Designing a minibinder against a GNAT family N-acetyltransferase

A tryptophan on one of the target's helices is the landmark of this site, joining nearby phenylalanines in a hydrophobic patch bordered by strands and charged loops. The target is a GNAT family N-acetyltransferase from Bacillota, and the binder is a 66-residue, three-helix protein.

Target sequence: MILETSRLIIRPFVINDLSEFEKLLDIPEVIGWQMQKSNSEGFLSWHITNYINMDIINGIVCFGIFDKVNGNVLGSVGAGEHDDLHETEIFYNLLPDTRGNGFATEATRAVTEWAYRDYNIPYIIGTAAVDNIRSQKVLENCGYKFIDIKKLLVHITNKEYEFKYYRLYHDK

Starting binder: MSEEEKKIDELFDEFFADLWEEAIKDYGFPPKDDEDGFILRLLYKFFKQNPEALKEVVEKWLERKK

Structure prediction before any mutation:
Amino acid sequence: MILETSRLIIRPFVINDLSEFEKLLDIPEVIGWQMQKSNSEGFLSWHITNYINMDIINGIVCFGIFDKVNGNVLGSVGAGEHDDLHETEIFYNLLPDTRGNGFATEATRAVTEWAYRDYNIPYIIGTAAVDNIRSQKVLENCGYKFIDIKKLLVHITNKEYEFKYYRLYHDK
Amino acid sequence: MSEEEKKIDELFDEFFADLWEEAIKDYGFPPKDDEDGFILRLLYKFFKQNPEALKEVVEKWLERKK
Repeated sequence: MILETSRLIIRPFVINDLSEFEKLLDIPEVIGWQMQKSNSEGFLSWHITNYINMDIINGIVCFGIFDKVNGNVLGSVGAGEHDDLHETEIFYNLLPDTRGNGFATEATRAVTEWAYRDYNIPYIIGTAAVDNIRSQKVLENCGYKFIDIKKLLVHITNKEYEFKYYRLYHDK
Repeated sequence: MSEEEKKIDELFDEFFADLWEEAIKDYGFPPKDDEDGFILRLLYKFFKQNPEALKEVVEKWLERKK
């Protein structure tokens, strides 16, 4: 599977992507996990293993977002089962220096269309922290409709936070 | 999921949150450089499914505490 937009190539990671993949891990919140080369290789291999079944309903798949011209990684985008809601969720992350260019909207729209094309699901959800206006705007720009605010557990902090909960129904 | 499996999941979450706070400092939520913590959520799933990968992280974390 390869998705092409006007500016992006969205595709599964491959082993040769390791150096670009490691850029996604080179941020303060992630570096603090004392990631070793073997762990970054293992994390990449785990992504690749998830492509075997490509299961967005009971599993999780996360693709690389690449600049179409220079091939550099810009972020990641994917879909998978929300840990607690058990609904298919769209998600993305951009490297800080790549933000503010509409890449998240462009990538999220493409993966959303792919998910509806290749899977028989009635709707996809998105969640965004109530104070993350940028993430809310990405979902809204992709046609996701606000439903309500939910308190959701963030497992890595073991704390609940308020999220805006969105749905996009598969029309027709 | 059995009662035992739910208990193990809860203990894992407590351990992971303690490790997070001790090892990588609490940047708040959402993290500034990981939008809504999506990279960290993927790391959580990876480590939960591959706990052997946590061994090296925990060993280095314990060394740093001393």

All structures here were modeled, and every effect on binding is a computed estimate untested by experiment.

At the start, the binder's second helix lay against target Phe43, Trp46 and Phe91, while its first helix reached target Ile156 and Thr157. A binder loop connected the two. Each variant was built on the best design so far, the current lead. Edited residues always belong to the binder, and the contacts listed for them are target residues.

The first variant, F29L, replaced a loop phenylalanine resting on target Val154 and Tyr161. With this edit, predicted binding stayed put, and the starting design remained the current lead. Leucine found no steady partner, suggesting that the ring's contacts contributed little in this pose.

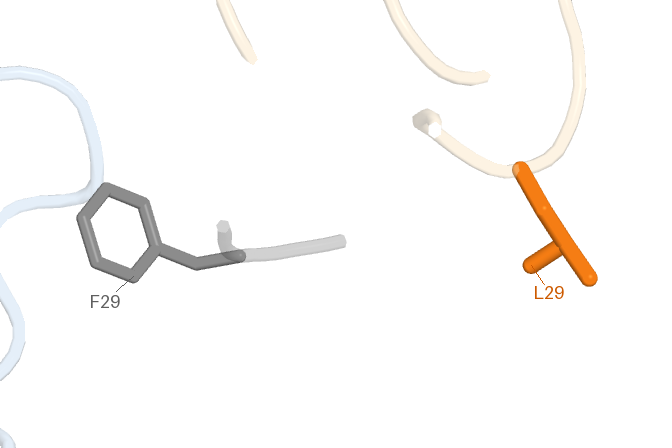
F29L, with the old binder laid onto the new pose and no target residue near enough to draw; close-ups show old side chains in gray, new ones in orange and target residues in blue. Throughout, dashed lines are the polar contacts of just the one model drawn; some don't hold up in repeat predictions, and the text doesn't count them.

Next came P31N, E35M and L42F. Pro31 had grazed target Glu29, Glu35 had met Tyr92 and paired with Arg99, and Leu42 had nestled among Phe43, Trp46, Ile60 and Cys62. Compared with the current lead, the variant produced looser predicted binding. Asn31 leaned on target Glu29, Met35 moved to Tyr161, and Phe42 reached His47 and Phe91 but left Cys62. The lost salt bridge or crowding in the hydrophobic patch could have been responsible.

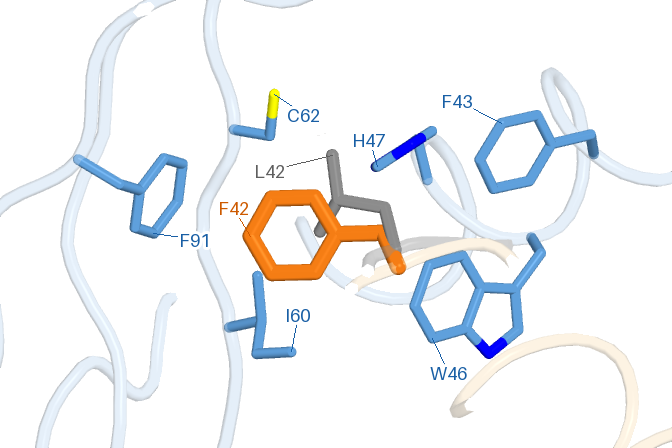
L42F among target Phe43, Trp46, His47, Ile60, Cys62 and Phe91.

K32D reversed the charge of a loop residue that had no steady target contact. Binding was expected to increase, and this variant became the current lead. The pose shifted, with Asp32 lying against target Ala128 and Phe163 and hydrogen bonding to Asn132 and the Ala129 backbone. Binder Glu21 also gained a salt bridge to target Lys159. A short carboxylate probably suited these hydrogen-bond donors better than a long, positive lysine.

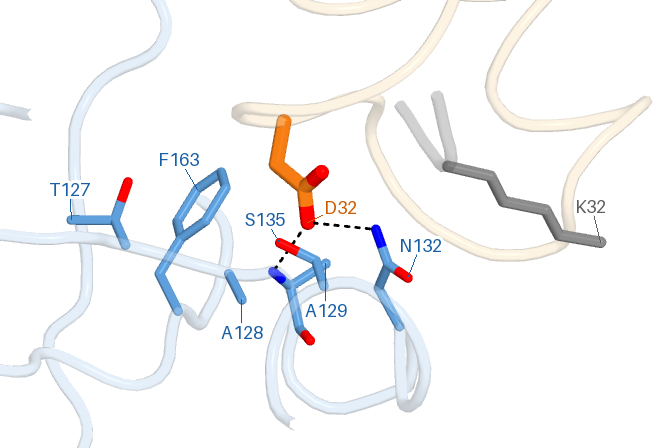
K32D near target Ala128, Ala129, Asn132 and Phe163, with the old binder laid onto the new pose.

D34S was paired with F38I. Asp34 had hydrogen bonded to target Tyr92 and Asn132 and formed a salt bridge with Arg134, while Phe38 had touched Ile60 and Phe91. The pair was expected to raise affinity and was carried forward. Ser34 still touched target Tyr92 and bonded to Asn132, and Ile38 lay against Phe91 and Asn93. Smaller side chains may have fitted the strand better, though the contacts did not clearly explain the gain.

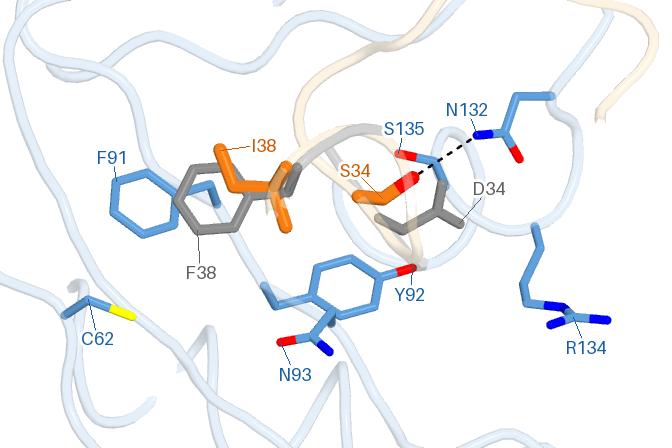
D34S and F38I beside target Phe91, Tyr92, Asn93, Asn132 and Arg134.

The following variant combined F29M, L42A and R64A. Phe29 now lay against target Ala129, Asp131 and Asn132, Leu42 occupied the hydrophobic patch, and Arg64 touched Trp33 and bonded to the Gly32 backbone. The edits were predicted to make a poorer binder. The pose shifted, Met29 turned to target Glu29 and Val30, Ala42 retained only Phe43, and Ala64 had no lasting partner. An underfilled patch was one plausible cause.

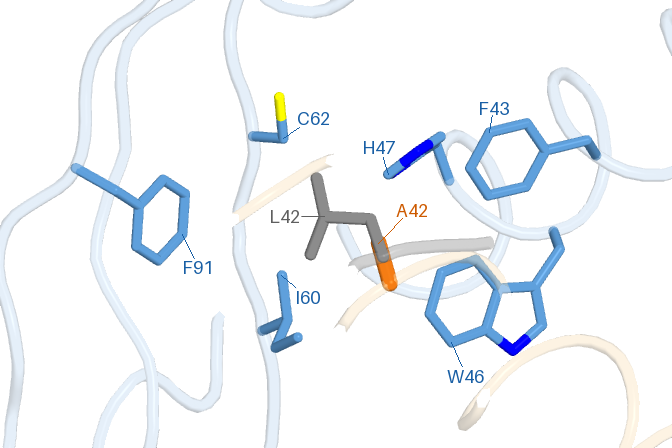
L42A facing target Phe43, Trp46, Ile60 and Cys62.

I39M altered a second-helix residue that touched target Ile27 and Asn93. With the current lead as the baseline, it lowered predicted affinity sharply. Methionine reached target Leu24 and Phe43 instead, and the binder's first helix lost contacts with target Glu29, Thr157 and Tyr161. Since this edit came alone, the position seemed to need isoleucine's compact, branched shape as well as its hydrophobicity.

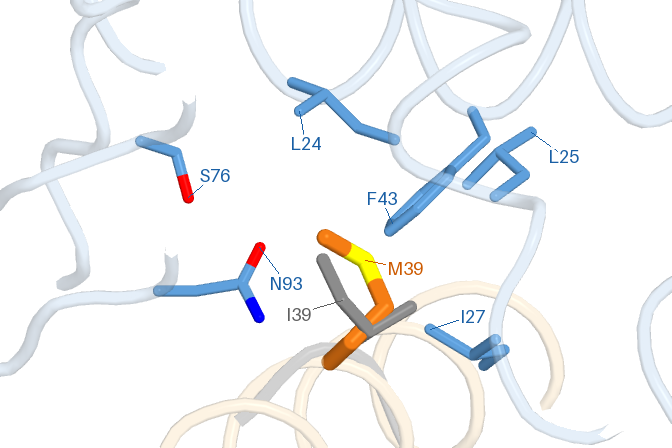
I39M among target Leu24, Ile27, Phe43 and Asn93.

D13S and L40D followed. Asp13 had only brushed target Ile156, and Leu40 had rested on Ile27 and Glu29. With both edits made, modeled binding went down steeply. In a shifted pose, Ser13 bonded to the target's His155 backbone and Asp40 to its Ile31 backbone, while the binder's salt bridge to target Lys159 vanished. Placing a charge among nonpolar side chains may have cost more than the new bonds repaid.

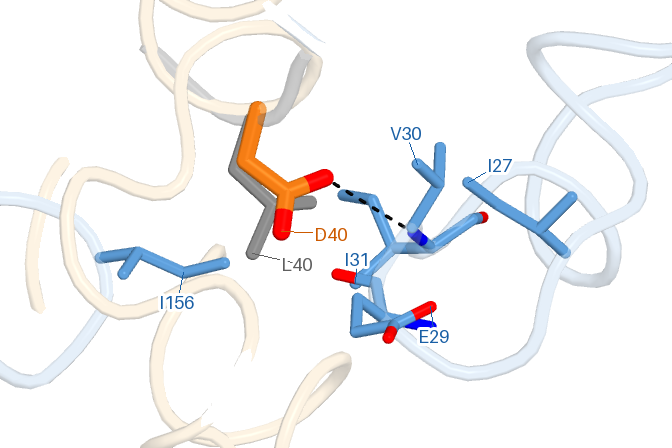
L40D near target Ile27, Glu29, Val30, Ile31 and Ile156.

E22Q came with F46Y. Glu22 had skimmed target Glu29 and Trp33, and Phe46 had sat against Gly42, Phe43 and Trp46. The variant produced roughly equivalent predicted binding, so the current lead stood. Gln22 stayed marginal and Tyr46 kept the same neighbors, suggesting that the ring mattered and the added hydroxyl was merely tolerated.

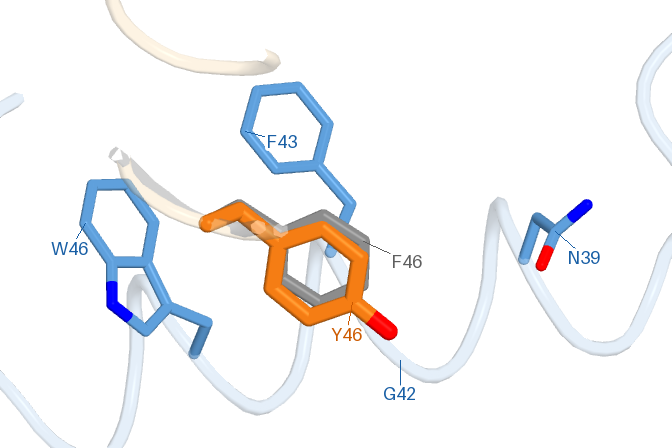
F46Y against target Gly42, Phe43 and Trp46.

F29H, D33G and D36G were then made together. Phe29 had touched target Ala129, Asp131 and Asn132. Asp33 had bonded to target Tyr92, Thr127 and Ser135 but sat close to the like-charged Glu89. Asp36 had paired with target Arg99 but lay near Glu29. Binding was expected to increase, and all three edits entered the current lead. His29 kept target Ala129 and Asn132, Gly33 made backbone-to-backbone hydrogen bonds with Tyr92 and Thr127, and Gly36 bonded through its backbone to Glu29. Relief of charge repulsion probably helped, although no edit could be credited alone.

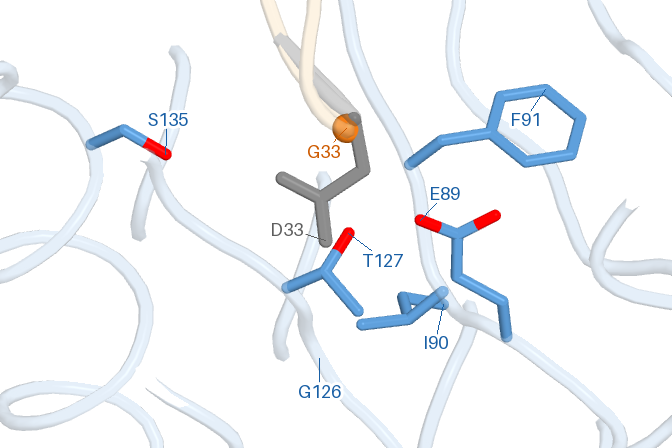
D33G beside target Glu89, Phe91, Thr127 and Ser135.

Another variant carried G33S, E35S and F47Y. Gly33 had held the backbone bonds just described, Glu35 had paired with target Arg99 and bonded to the Tyr92 and Leu94 backbones, and Phe47 had touched Gln36 and Asn39. The combination was expected to lower affinity. Ser33 added hydrogen bonds to target Glu89, Ile90 and Thr127, but Ser35 lost Arg99 and Leu94, and Tyr47 moved to Trp33. The losses at position 35 may have outweighed the additions.

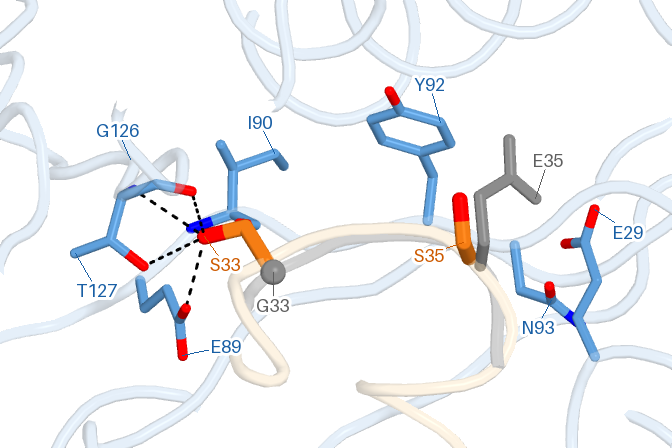
G33S and E35S near target Glu89, Ile90, Tyr92 and Thr127.

E21Q and I38Y changed a glutamate bonded to target Lys159 and Tyr161 and an isoleucine resting on Phe91. Against the current lead, the result was predicted to be a poorer binder. Gln21 kept the hydrogen bond to target Tyr161 but lost the salt bridge, and Tyr38 gained no partner beyond Phe91. Either the missing charge or the extra bulk could have hurt.

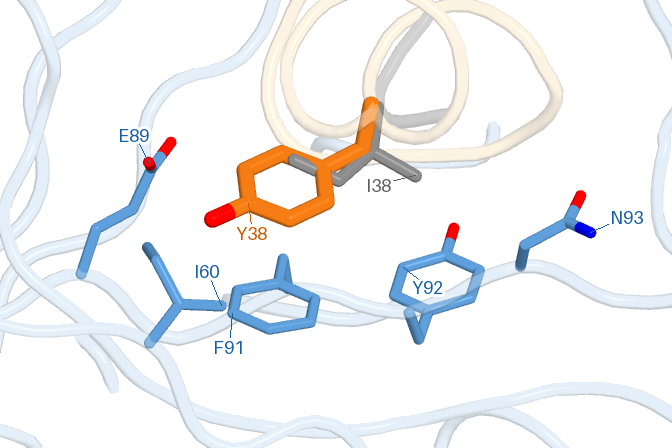
I38Y beside target Ile60, Phe91 and Asn93.

W20K, E21D and G36H came next. Trp20 had covered target Val154, Ile156 and Thr157, Glu21 had held Lys159 and Tyr161, and Gly36 had bonded to Glu29. These edits lowered predicted affinity greatly. Lys20 lost target Val154, Asp21 made no steady contact, and His36 touched Ile27 instead of Glu29. Lysine likely covered the nonpolar surface poorly, and aspartate seemed too short to reach glutamate's partners.

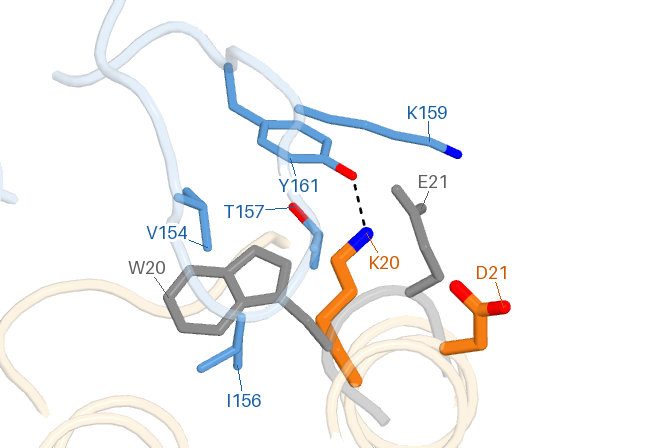
W20K and E21D facing target Val154, Ile156, Thr157, Lys159 and Tyr161.

D13R, I38V and Q49N replaced residues that had, respectively, grazed target Ile156, touched Phe91 and hydrogen bonded to Trp46. With these edits, computed binding fell a long way. Arg13 bonded to the target's His155 backbone, Val38 still met Phe91, and Asn49 scarcely reached Trp46. Shortening two side chains may have loosened the second helix, but the contacts did not account for so large a drop.

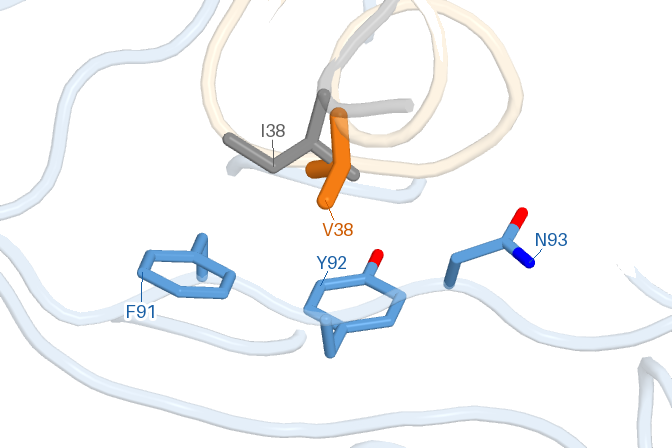
I38V beside target Phe91, Tyr92 and Asn93.

G36H returned, now with E22W. Glu22 had touched target Ile31, and Gly36 had made its backbone bond to Glu29. Predicted binding was about equivalent, leaving the current lead in place. Trp22 spread over target Pro28, Glu29, Gly32 and Trp33, and His36 again met Ile27. Unless tryptophan masked a penalty, histidine was tolerable, pointing to W20K and E21D as the likelier causes of the earlier drop.

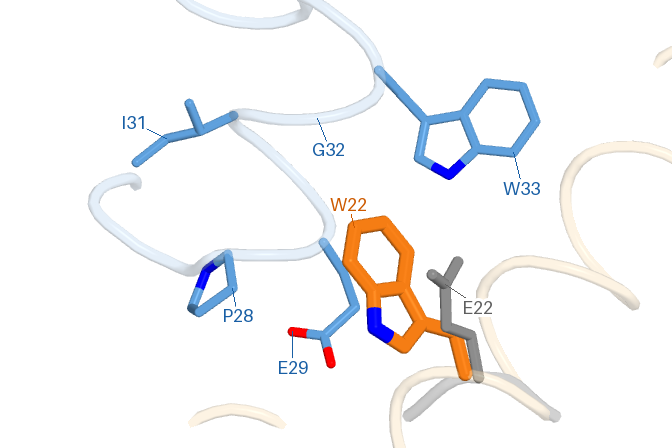
E22W against target Pro28, Glu29, Gly32 and Trp33.

F16M and W20F altered the first helix, where Phe16 had only skirted target Ile156 and Trp20 had covered Val154, Ile156 and Thr157. Binding was expected to decrease relative to the current lead. Met16 found target Trp33 and Phe20 kept tryptophan's partners, while binder Glu22 and Asp26 lost target Ile31. The smaller ring may have covered the surface less fully, though the edits were not separated.

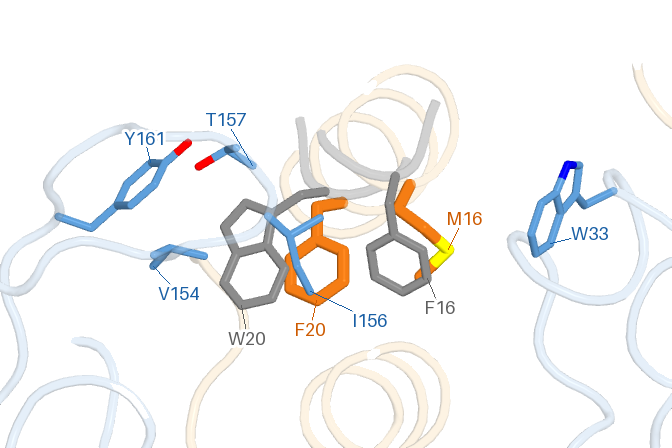
W20F and F16M near target Trp33, Val154, Ile156 and Thr157.

E35Q was combined with F46Y. Glu35 had paired with target Arg99 while lying near the like-charged Glu29, and Phe46 had touched Asn39, Gly42, Phe43 and Trp46. The pair was expected to leave affinity essentially intact and was not adopted. Gln35 kept the backbone bonds and hydrogen bonded to target Arg99, and Tyr46 lost only Asn39. Reaching the arginine therefore seemed more important than carrying a charge.

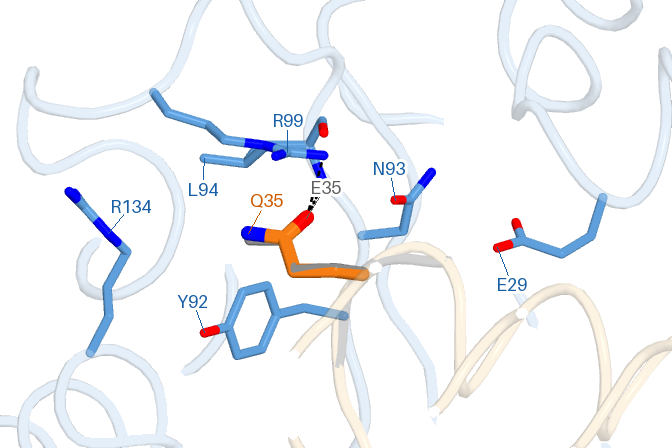
E35Q among target Glu29, Tyr92, Leu94 and Arg99.

A23V and I24V changed an alanine that had just brushed target Ile31 and an isoleucine that had rested on Tyr161. They were predicted to leave a poorer binder. Val23 met target Pro28 and Ile31, while Val24 nearly lost Tyr161. Adding bulk on one side and removing it on the other may have unseated the helix.

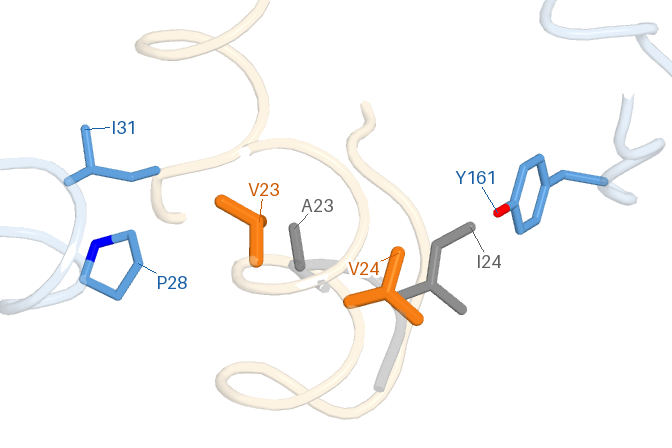
A23V and I24V near target Pro28, Ile31 and Tyr161.

The best design overall carried F29H, K32D, D33G, D34S, D36G and F38I. It was predicted to bind far better than the start, with a confidently modeled interface.

Final binder: MSEEEKKIDELFDEFFADLWEEAIKDYGHPPDGSEGGIILRLLYKFFKQNPEALKEVVEKWLERKK

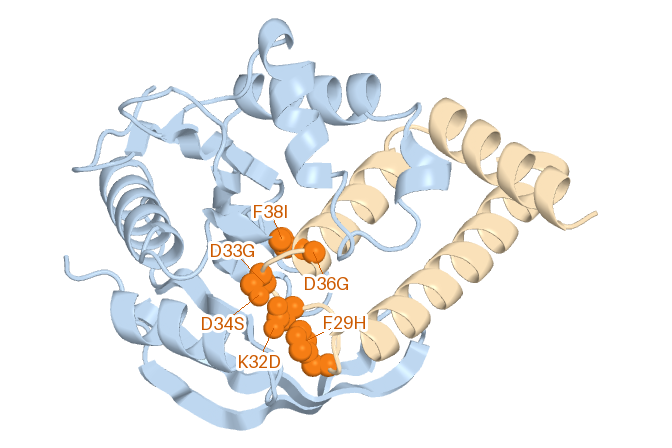
The final complex, with the target pale blue, the binder pale orange and side chains that differ from the start as orange spheres.

The predictions favored a binder loop fitted closely to the target's backbone. Asp32, bonding to target Ala129 and Asn132, was the one gain isolated by a single edit. Around it, they favored Gly33 against target Tyr92 and Thr127, a small polar Ser34, and glutamate or glutamine at 35 to reach target Arg99. On the second helix they favored aliphatic residues, namely Ile38, Ile39, Leu40 and Leu42, with phenylalanine or tyrosine at 46 against target Trp46. On the first they favored Trp20 over target Val154 and Ile156, Glu21 reaching target Lys159, and Ile24 against target Tyr161.

The clearest edit to avoid was methionine at 39. Evidence from combined edits also argued against aspartate at 33 or 36 near the target's glutamates, charge at 20 or 40, resizing Leu42, and shortening the side chains at 21, 24, 35 or 49.